How does a small helical protein grip a surface where aromatic rings sit beside hydroxyls and long, charged arginines? That was the problem posed by this site on an HTH tetR-type domain-containing protein, which spans several helices and loops, including an extended stretch at the N-terminus.

The target sequence: MTNVRPLPTVRPDDAGSRDSRAVRETGKRMRSRLLDAAVELFKAKGLAAVSVAEIATAAGAYPSQVTYYFRTKEALFVEAACREVLYVARQAEAAAAGAPTGADYNRRLVETVIGSPGLALFVEALSLTRRRQDLSPLVERTFERLHAEGDRAYADTRKRRGWSSAEDPATVARRFWTLALGVALREGATEATVAQAVDEMTALLRAAPVMREPAKPETSGDA

The starting minibinder, 65 residues long: MTEDEIMDLLDKYFEKHDESGDSDKVAANFLEEYFGEGAAELYEENEHLPFYEFLDILLEELEEQ

Co-folded model of the target and the binder:
């Protein structure tokens, strides 16, 4: 029987003190294989039905390697979902790049994101993270990235195409993801079709601000 | 004791224990069973570290005994 005395907190050494390039590269490849395998299993069966052993087998690894790199299946799930939604965001930007109008640009973004397995995983990861606050920092960083990339994508596209909007790109990007998550959550909980969800979100993106000051009456300059 | 030996013990733990329960506690339960309550407490106190960094801390503790 082995007892371990409690330890004082030890500051980790900088990455270079025990690292070799070869060891770090090998670990990155295994970690990536585990993530890839986990994504496919989670998409097919959901978090609850997937075991650590299944992920390991699919990756050609041992179950202890899942623990080694991720600590828990739940941490692996959240990281997988965060990676996937960022990938979906990039796919959406690519799919919308050739859009002839701003309205078509937004619809292509919605069509790519709504109904995607990556968005569905991310909705579930958010629900889990509400119960697992230790996983919140990764989710927060993922939102920061989604918002920043959306802000950039809208801003660059408006400049490149000569399109304009009453709302700044950062506000539109935040609204896009808030709406996408709300619509996706409801779609998954009801009998709504993906097509209905796409139509609903597209309409919500086009909605005018809820409140607007009355426009000043136009003064006729024609005398 | 080496990191590889700990990982081998953990794989034996997975063979003997059902994952269908509370999977987010598997590592803590493993550490308690094989290395005692102090190891599990140390693991939980360092929840922000990757497991492989935690193993460096654990191995130093085992060497000091």
């Amino acid at each position: 029987m082995t007892n371990v005395r409690p330890l004082p907190t030890v500051r980790p050494d900088d990455a270079g003190s025990r690292d070799s390039r070869a060891v770090r590269e090998t670990g990155k490849r295994m970690r990536s294989r585990l993530l890839d395998a986990a994504v496919e299993l989670f998409k097919a069966k959901g978090l609850a039905a997937v075991s650590v052993a299944e992920i390991a087998t699919a990756a050609g690894a041992y179950p202890s390697q899942v623990t080694y790199y991720f600590r828990t299946k739940e941490a692996l799930f959240v990281e997988a979902a965060c990676r996937e939604v960022l990938y979906v965001a990039r796919q959406a930007e690519a799919a919308a790049a050739g859009a002839p109008t701003g309205a078509d640009y937004n619809r292509r973004l919605v069509e790519t994101v709504i109904g995607s397995p990556g968005l569905a995983l991310f909705v579930e990861a958010l629900s889990l993270t509400r119960r697992r606050q230790d996983l919140s920092p990764l989710v927060e960083r993922t939102f920061e990235r989604l918002h920043a990339e959306g802000d950039r994508a809208y801003a660059d596209t408006r400049k490149r195409r000569g399109w304009s909007s009453a709302e700044d790109p950062a506000t539109v990007a935040r609204r896009f993801w808030t709406l996408a998550l709300g619509v996706a959550l409801r779609e998954g909980a009801t009998e709504a079709t993906v097509a209905q969800a796409v139509d609903e979100m597209t309409a919500l993106l086009r909605a005018a601000p809820v409140m607007r000051e009355p426009a000043k009456p136009e003064t006729s300059g024609d005398a | 004791m080496t990191e590889d030996e700990i990982m081998d013990l953990l794989d034996k733990y997975f063979e003997k224990h059902d994952e269908s329960g509370d999977s987010d506690k598997v590592a803590a339960n493993f550490l308690e069973e094989y290395f005692g309550e102090g190891a599990a407490e140390l693991y939980e106190e360092n929840e922000h570290l990757p497991f492989y960094e935690f193993l460096d801390i654990l191995l130093e503790e085992l060497e000091e005994q």

Every structure and binding outcome here was estimated by computation, and none was measured. At the outset, the binder's helix 1 lay against target Ser64 and Tyr68, helix 3 met Arg71, and helix 4 reached Tyr68 and Val4. Each variant was made from the best design so far, which we will call the template.

## Variant 1: L10N/F14H

With L10N/F14H made, the binder was predicted to bind far worse. In helix 1, Leu10 had rested on target Ser64, and Phe14 on Pro63 and Ser64. The polar replacements left no reliable binding pose, perhaps because nonpolar packing was lost, though neither edit was tested alone.

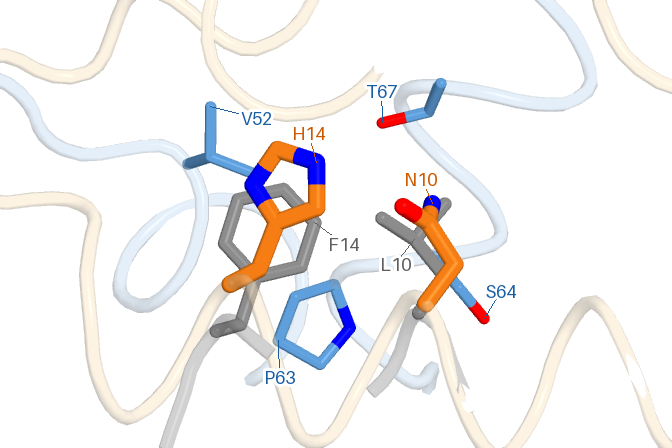
L10N/F14H laid onto the template's pose, with old side chains gray, new ones orange, and target Val52, Pro63, Ser64 and Thr67 blue. Only one of the repeated predictions is pictured each time, with dashes for its possible hydrogen bonds; the discussion ignores those that don't recur across predictions.

## Variant 2: S23P

The modelled interface for S23P was likely far worse than the template's. Ser23 in helix 2 had only grazed target Thr72 and Lys73, yet with proline the binder could not be placed confidently. Proline restricts the backbone and lacks an amide hydrogen, so it may have disturbed the local structure.

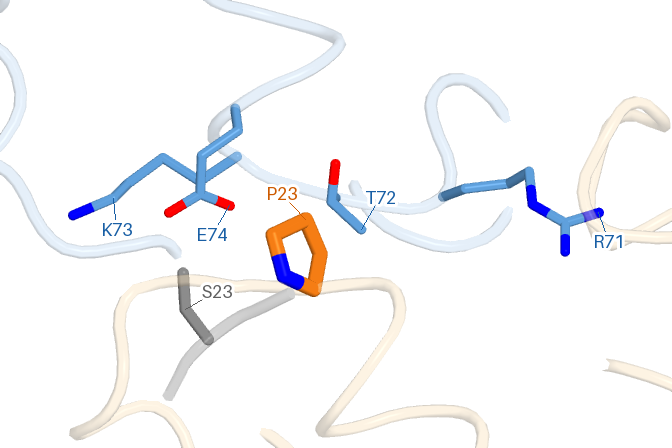
S23P laid onto the template's pose, near target Thr72 and Lys73.

## Variant 3: E3H/I57M

Due to E3H/I57M, the predicted interaction was reinforced, and this variant became the template. His3 in helix 1 packed against target Tyr68 and hydrogen-bonded to it, just as Glu3 had. Position 57 in helix 4 made no lasting target contact before or after. Elsewhere, binder Leu9 gained packing against target Val10, and binder Leu62 against target Leu7. A histidine ring may suit the tyrosine better than a carboxylate does, but the credit belongs to the pair.

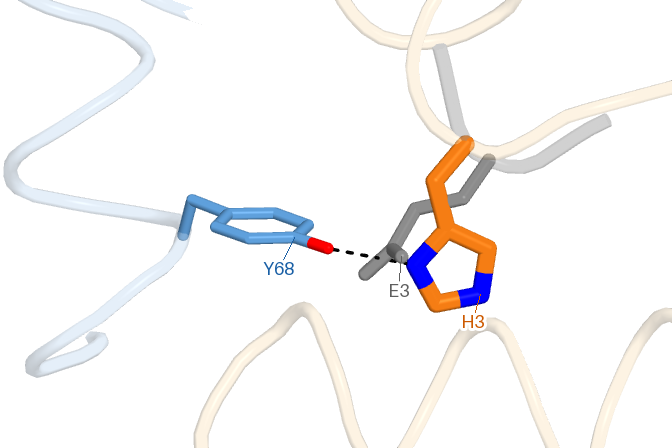
E3H beside target Tyr68, with the old binder laid onto the new pose.

## Variant 4: Y43E

The effect of Y43E on predicted binding, judged against the template, was a large reduction. Tyr43 in helix 3 had lain against target Arg71 and shared a backbone hydrogen bond with it. Glutamate might seem a natural partner for arginine, but no dependable pose emerged, suggesting that the ring supplied packing that charge could not replace.

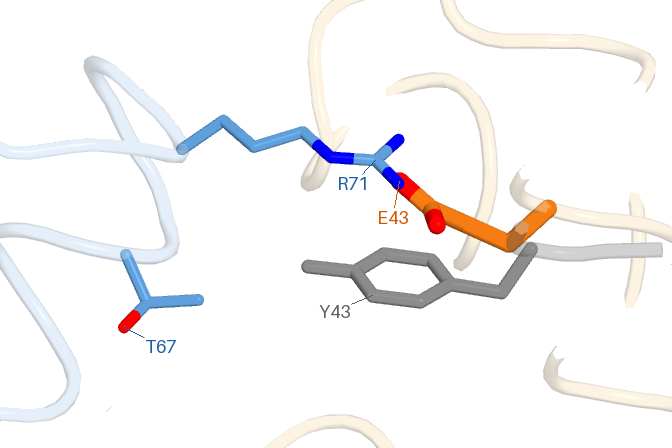
Y43E laid onto the template's pose, with target Thr67 and Arg71.

## Variant 5: E19G/S23D

Once E19G/S23D was made, the binder was expected to bind worse. Its loop residue Glu19 had brushed target Ala53 and Pro63, and its Ser23, in this template, Val52 and Thr67. Neither replacement held a steady contact. Helix 1 gained contacts with target Ser64 and Thr67, but losses included the salt bridge from binder Asp24 to target Arg71, which may have outweighed them.

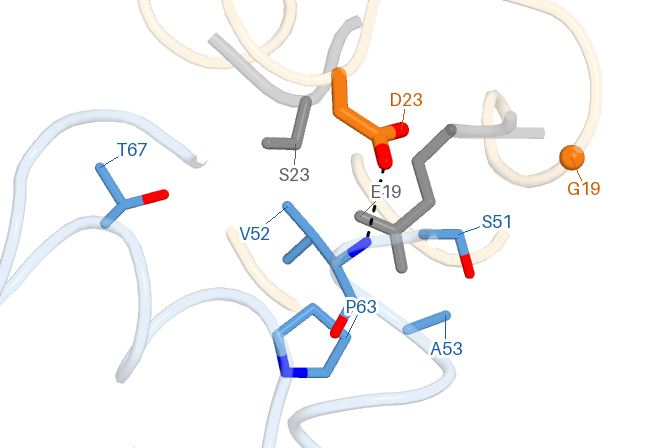
E19G/S23D with target Val52, Ala53, Pro63 and Thr67.

## Variant 6: G36Y

For G36Y, the computed interface was likely much poorer than the template's. The binder's loop residue Gly36 had lightly touched target Arg5, and tyrosine left the binding pose uncertain. The loop may need glycine's backbone freedom, or may lack room for a ring.

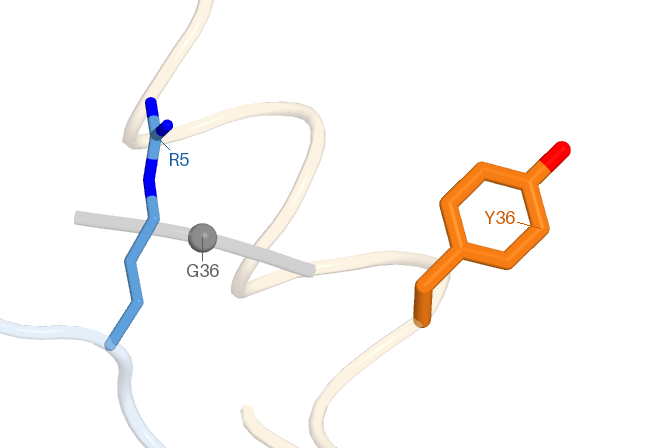
G36Y laid onto the template's pose, beside target Arg5.

## Variant 7: G36Y/Y43E

Due to G36Y/Y43E, the modelled interaction was severely undermined. The template's contacts with target Arg5 and Arg71 gave way to an unreliable pose. Each edit had been damaging alone, and neither rescued the other.

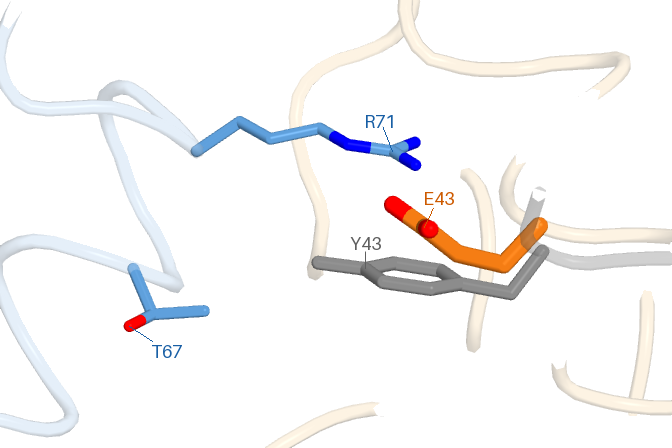
Y43E in the double variant, laid onto the template's pose near target Thr67 and Arg71.

## Variant 8: D24K

The effect of D24K was a large drop in predicted binding. Asp24 in helix 2 had formed a salt bridge with target Arg71 and packed against Thr72. With lysine there was no convincing pose, plausibly because an attraction to the arginine had become a repulsion.

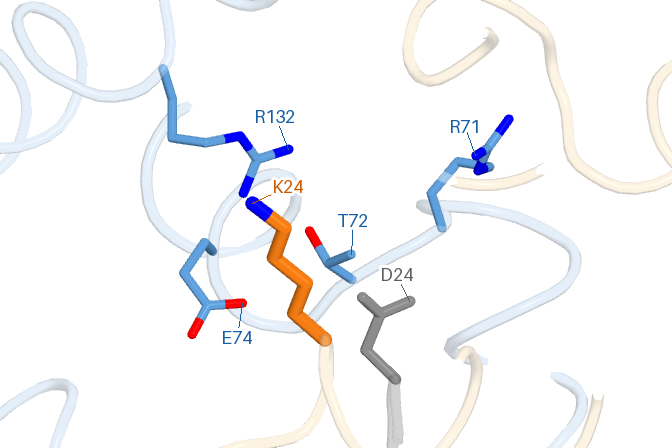
D24K with target Arg71, Thr72, Glu74 and Arg132.

## Variant 9: S23Y

With S23Y made, the binder was predicted to bind better, and the edit joined E3H/I57M in the template. Where serine had only skimmed target Val52 and Thr67, tyrosine packed against Val52 and Pro63. Its ring probably reached a nonpolar patch that serine, proline and aspartate were too small to cover. Binder Phe14 also gained packing with target Thr67, while target Leu7 exchanged binder Leu62 for Leu9 and Tyr34.

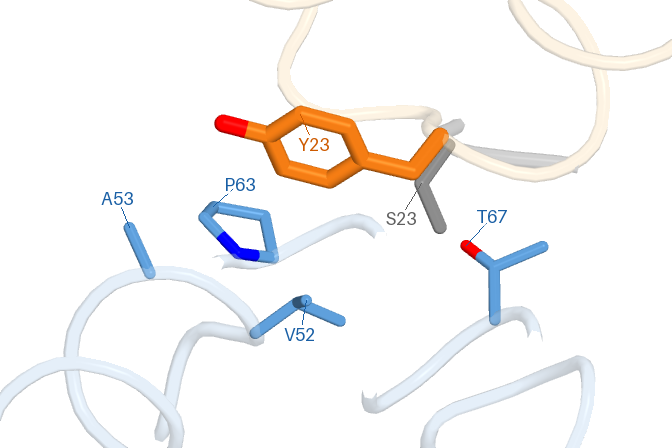
S23Y with target Val52, Ala53, Pro63 and Thr67.

## Variant 10: E32K

The modelled interface for E32K was likely about equal to the template's, and the edit was not kept. Glu32 in helix 2 had grazed target Arg5, whereas lysine found no steady partner. Contacts with target Val4, Arg5 and Leu7 were lost elsewhere, so the contacts alone did not explain the even result.

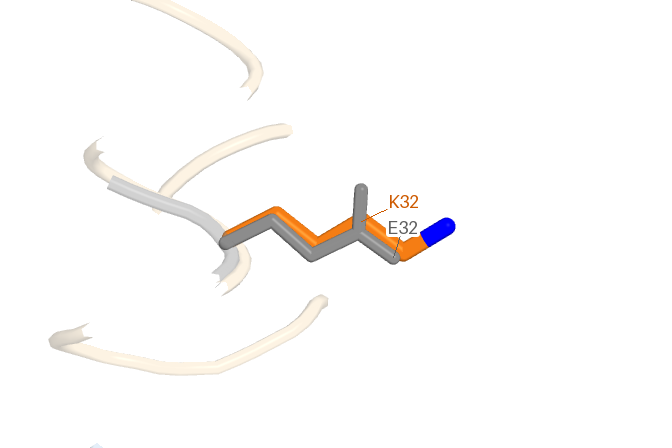
E32K, with no target residue close enough to be drawn.

## Variant 11: E44R

After E44R, the predicted interaction was essentially undisturbed, and the template stayed. Both side chains at this helix 3 position made only glancing contact with target Arg71. Unlike Asp24, Glu44 had no salt bridge to the target to lose, which may be why this charge reversal was tolerated.

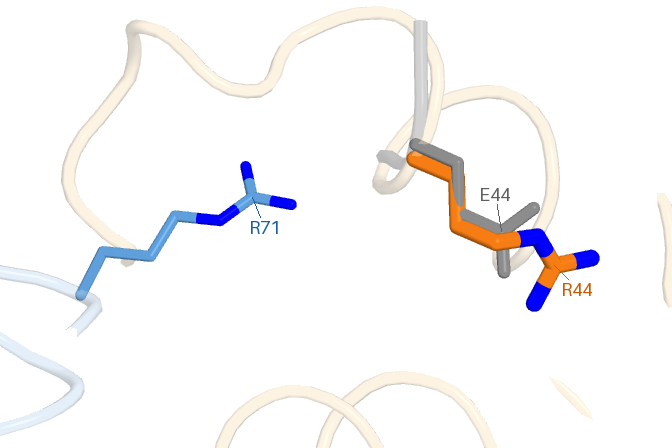
E44R beside target Arg71.

## Variant 12: D8E/A39P

The effect of D8E/A39P on computed binding was a large reduction. Asp8 in helix 1 had formed a salt bridge with target Arg24, and Ala39 in helix 3 had brushed target Asn3 and Val4. The variant had no trustworthy pose. Glutamate preserves the charge while proline can distort a helix, so A39P was the likelier cause, though it was not isolated.

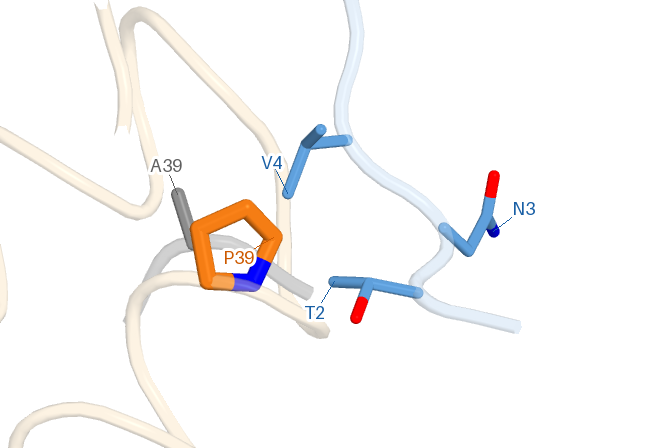
A39P laid onto the template's pose, with target Thr2, Asn3 and Val4.

## Variant 13: D8Y

With D8Y made, the binder was expected to bind about equally well, so the template kept Asp8. The salt bridge to target Arg24 gave way to a faint contact with target Asp14. Apparently that bridge was dispensable, a reminder that salt bridges differ in worth.

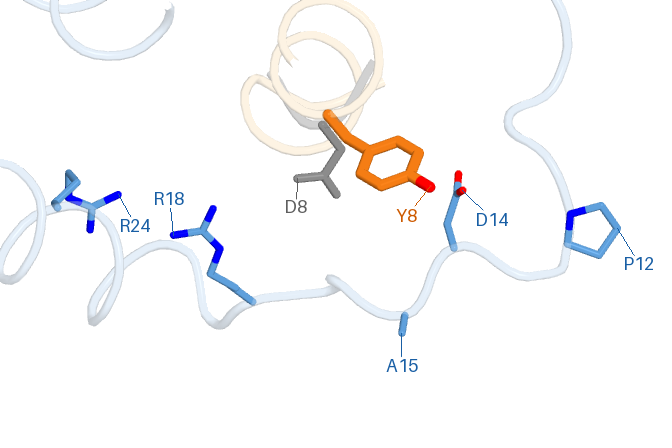
D8Y with target Asp14, Arg18 and Arg24.

## Variant 14: F51Y

The predicted interface for F51Y was likely far worse than the template's. Phe51 in helix 4 had packed against target Thr67 and Tyr68, with backbone-to-backbone hydrogen bonds to both. Tyrosine kept the packing but lost the bond to Thr67, while binder Asp11 and Leu55 gained packing with target Tyr62 and Tyr68, respectively. The added hydroxyl may have fitted poorly, but these modest changes did not explain so large a loss.

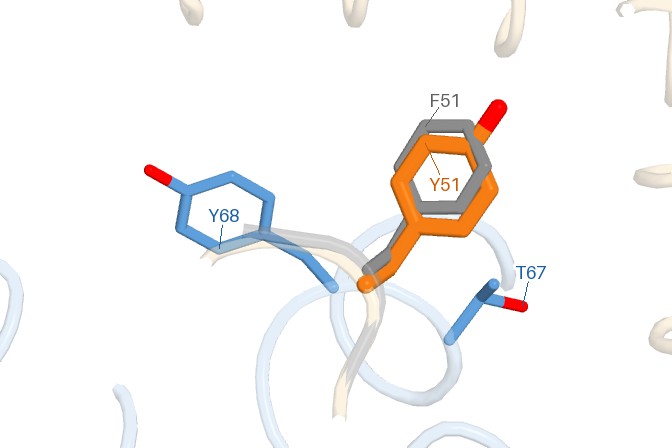
F51Y with target Thr67 and Tyr68.

## Variant 15: L10P

Due to L10P, the computed interaction was badly undermined. Binder Leu10 had rested against target Ser64, and with proline the complex could not be modelled confidently. Proline probably disrupted helix 1, and, like the earlier asparagine, it removed leucine's nonpolar bulk.

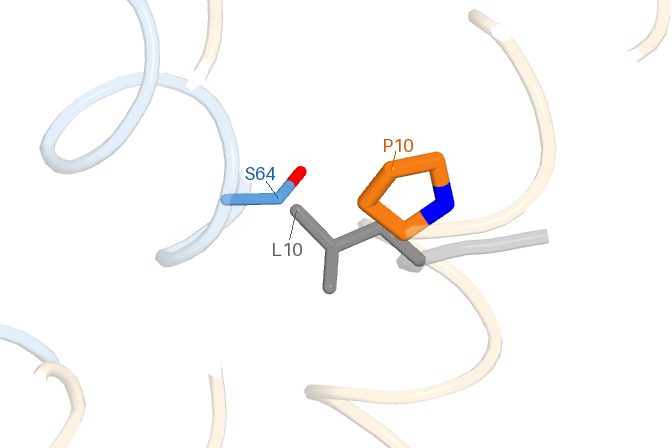
L10P laid onto the template's pose, beside target Ser64.

## Variant 16: E5V/E61M

The effect of E5V/E61M on predicted binding was roughly neutral, and neither edit was carried forward. Position 5 in helix 1 had no stable target contact either way. In helix 4, Glu61 had skimmed target Met1, Thr2 and Val4, and methionine skimmed only Thr2. Binder Lys12 gained a hydrogen bond to the backbone of target Asp14, and binder Tyr34 met target Pro8, without evident benefit.

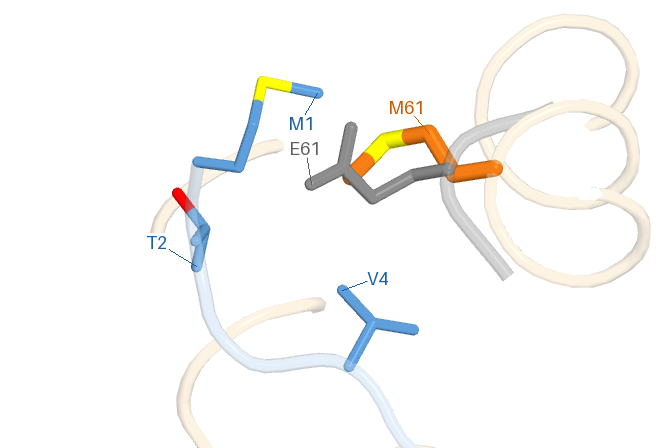
E61M with target Met1, Thr2 and Val4.

## Variant 17: L58F

Once L58F was made, the binder was predicted to bind far worse. Leu58 in helix 4 had nestled against target Val4, and phenylalanine yielded no reliable pose. Both side chains are hydrophobic, so size or shape was probably the trouble, at the interface or within the binder itself.

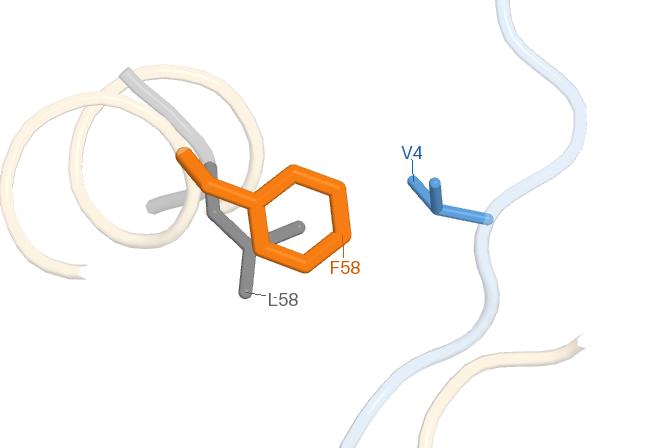
L58F laid onto the template's pose, beside target Val4.

## What this target wants

The best design was variant 9, carrying E3H/S23Y/I57M. Its interface was modelled with confidence, and it was predicted to bind far better than the starting design.

Its sequence: MTHDEIMDLLDKYFEKHDESGDYDKVAANFLEEYFGEGAAELYEENEHLPFYEFLDMLLEELEEQ

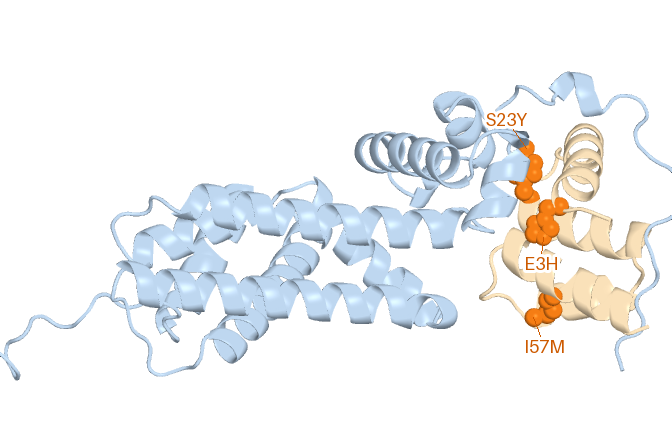
The whole final complex, with the target pale blue, the binder pale orange, and the side chains changed by E3H/S23Y/I57M as orange spheres.

So what should we take away? The predictions favored rings against the target's helical surface: binder Tyr23 over target Val52 and Pro63, and binder Phe51, with no added hydroxyl, against target Thr67 and Tyr68. They also favored the binder's His3 beside that same tyrosine, tested only together with Met57, and its nonpolar Leu10 and Phe14 around target Ser64. At target Arg71, they favored a division of labor, with binder Asp24 supplying negative charge and Tyr43 aromatic packing. Near the target's N-terminus, they preferred leucine at binder position 58 and glycine at 36.

They argued against proline at binder positions 10 and 23, and probably 39, against bulky rings at 36 and 58, and against lysine at 24 or glutamate at 43. The edits at 5, 32, 44 and 61, and tyrosine at 8, changed little. Above all, the predictions favored well-fitted packing, with a negative charge kept where it pairs directly with target Arg71.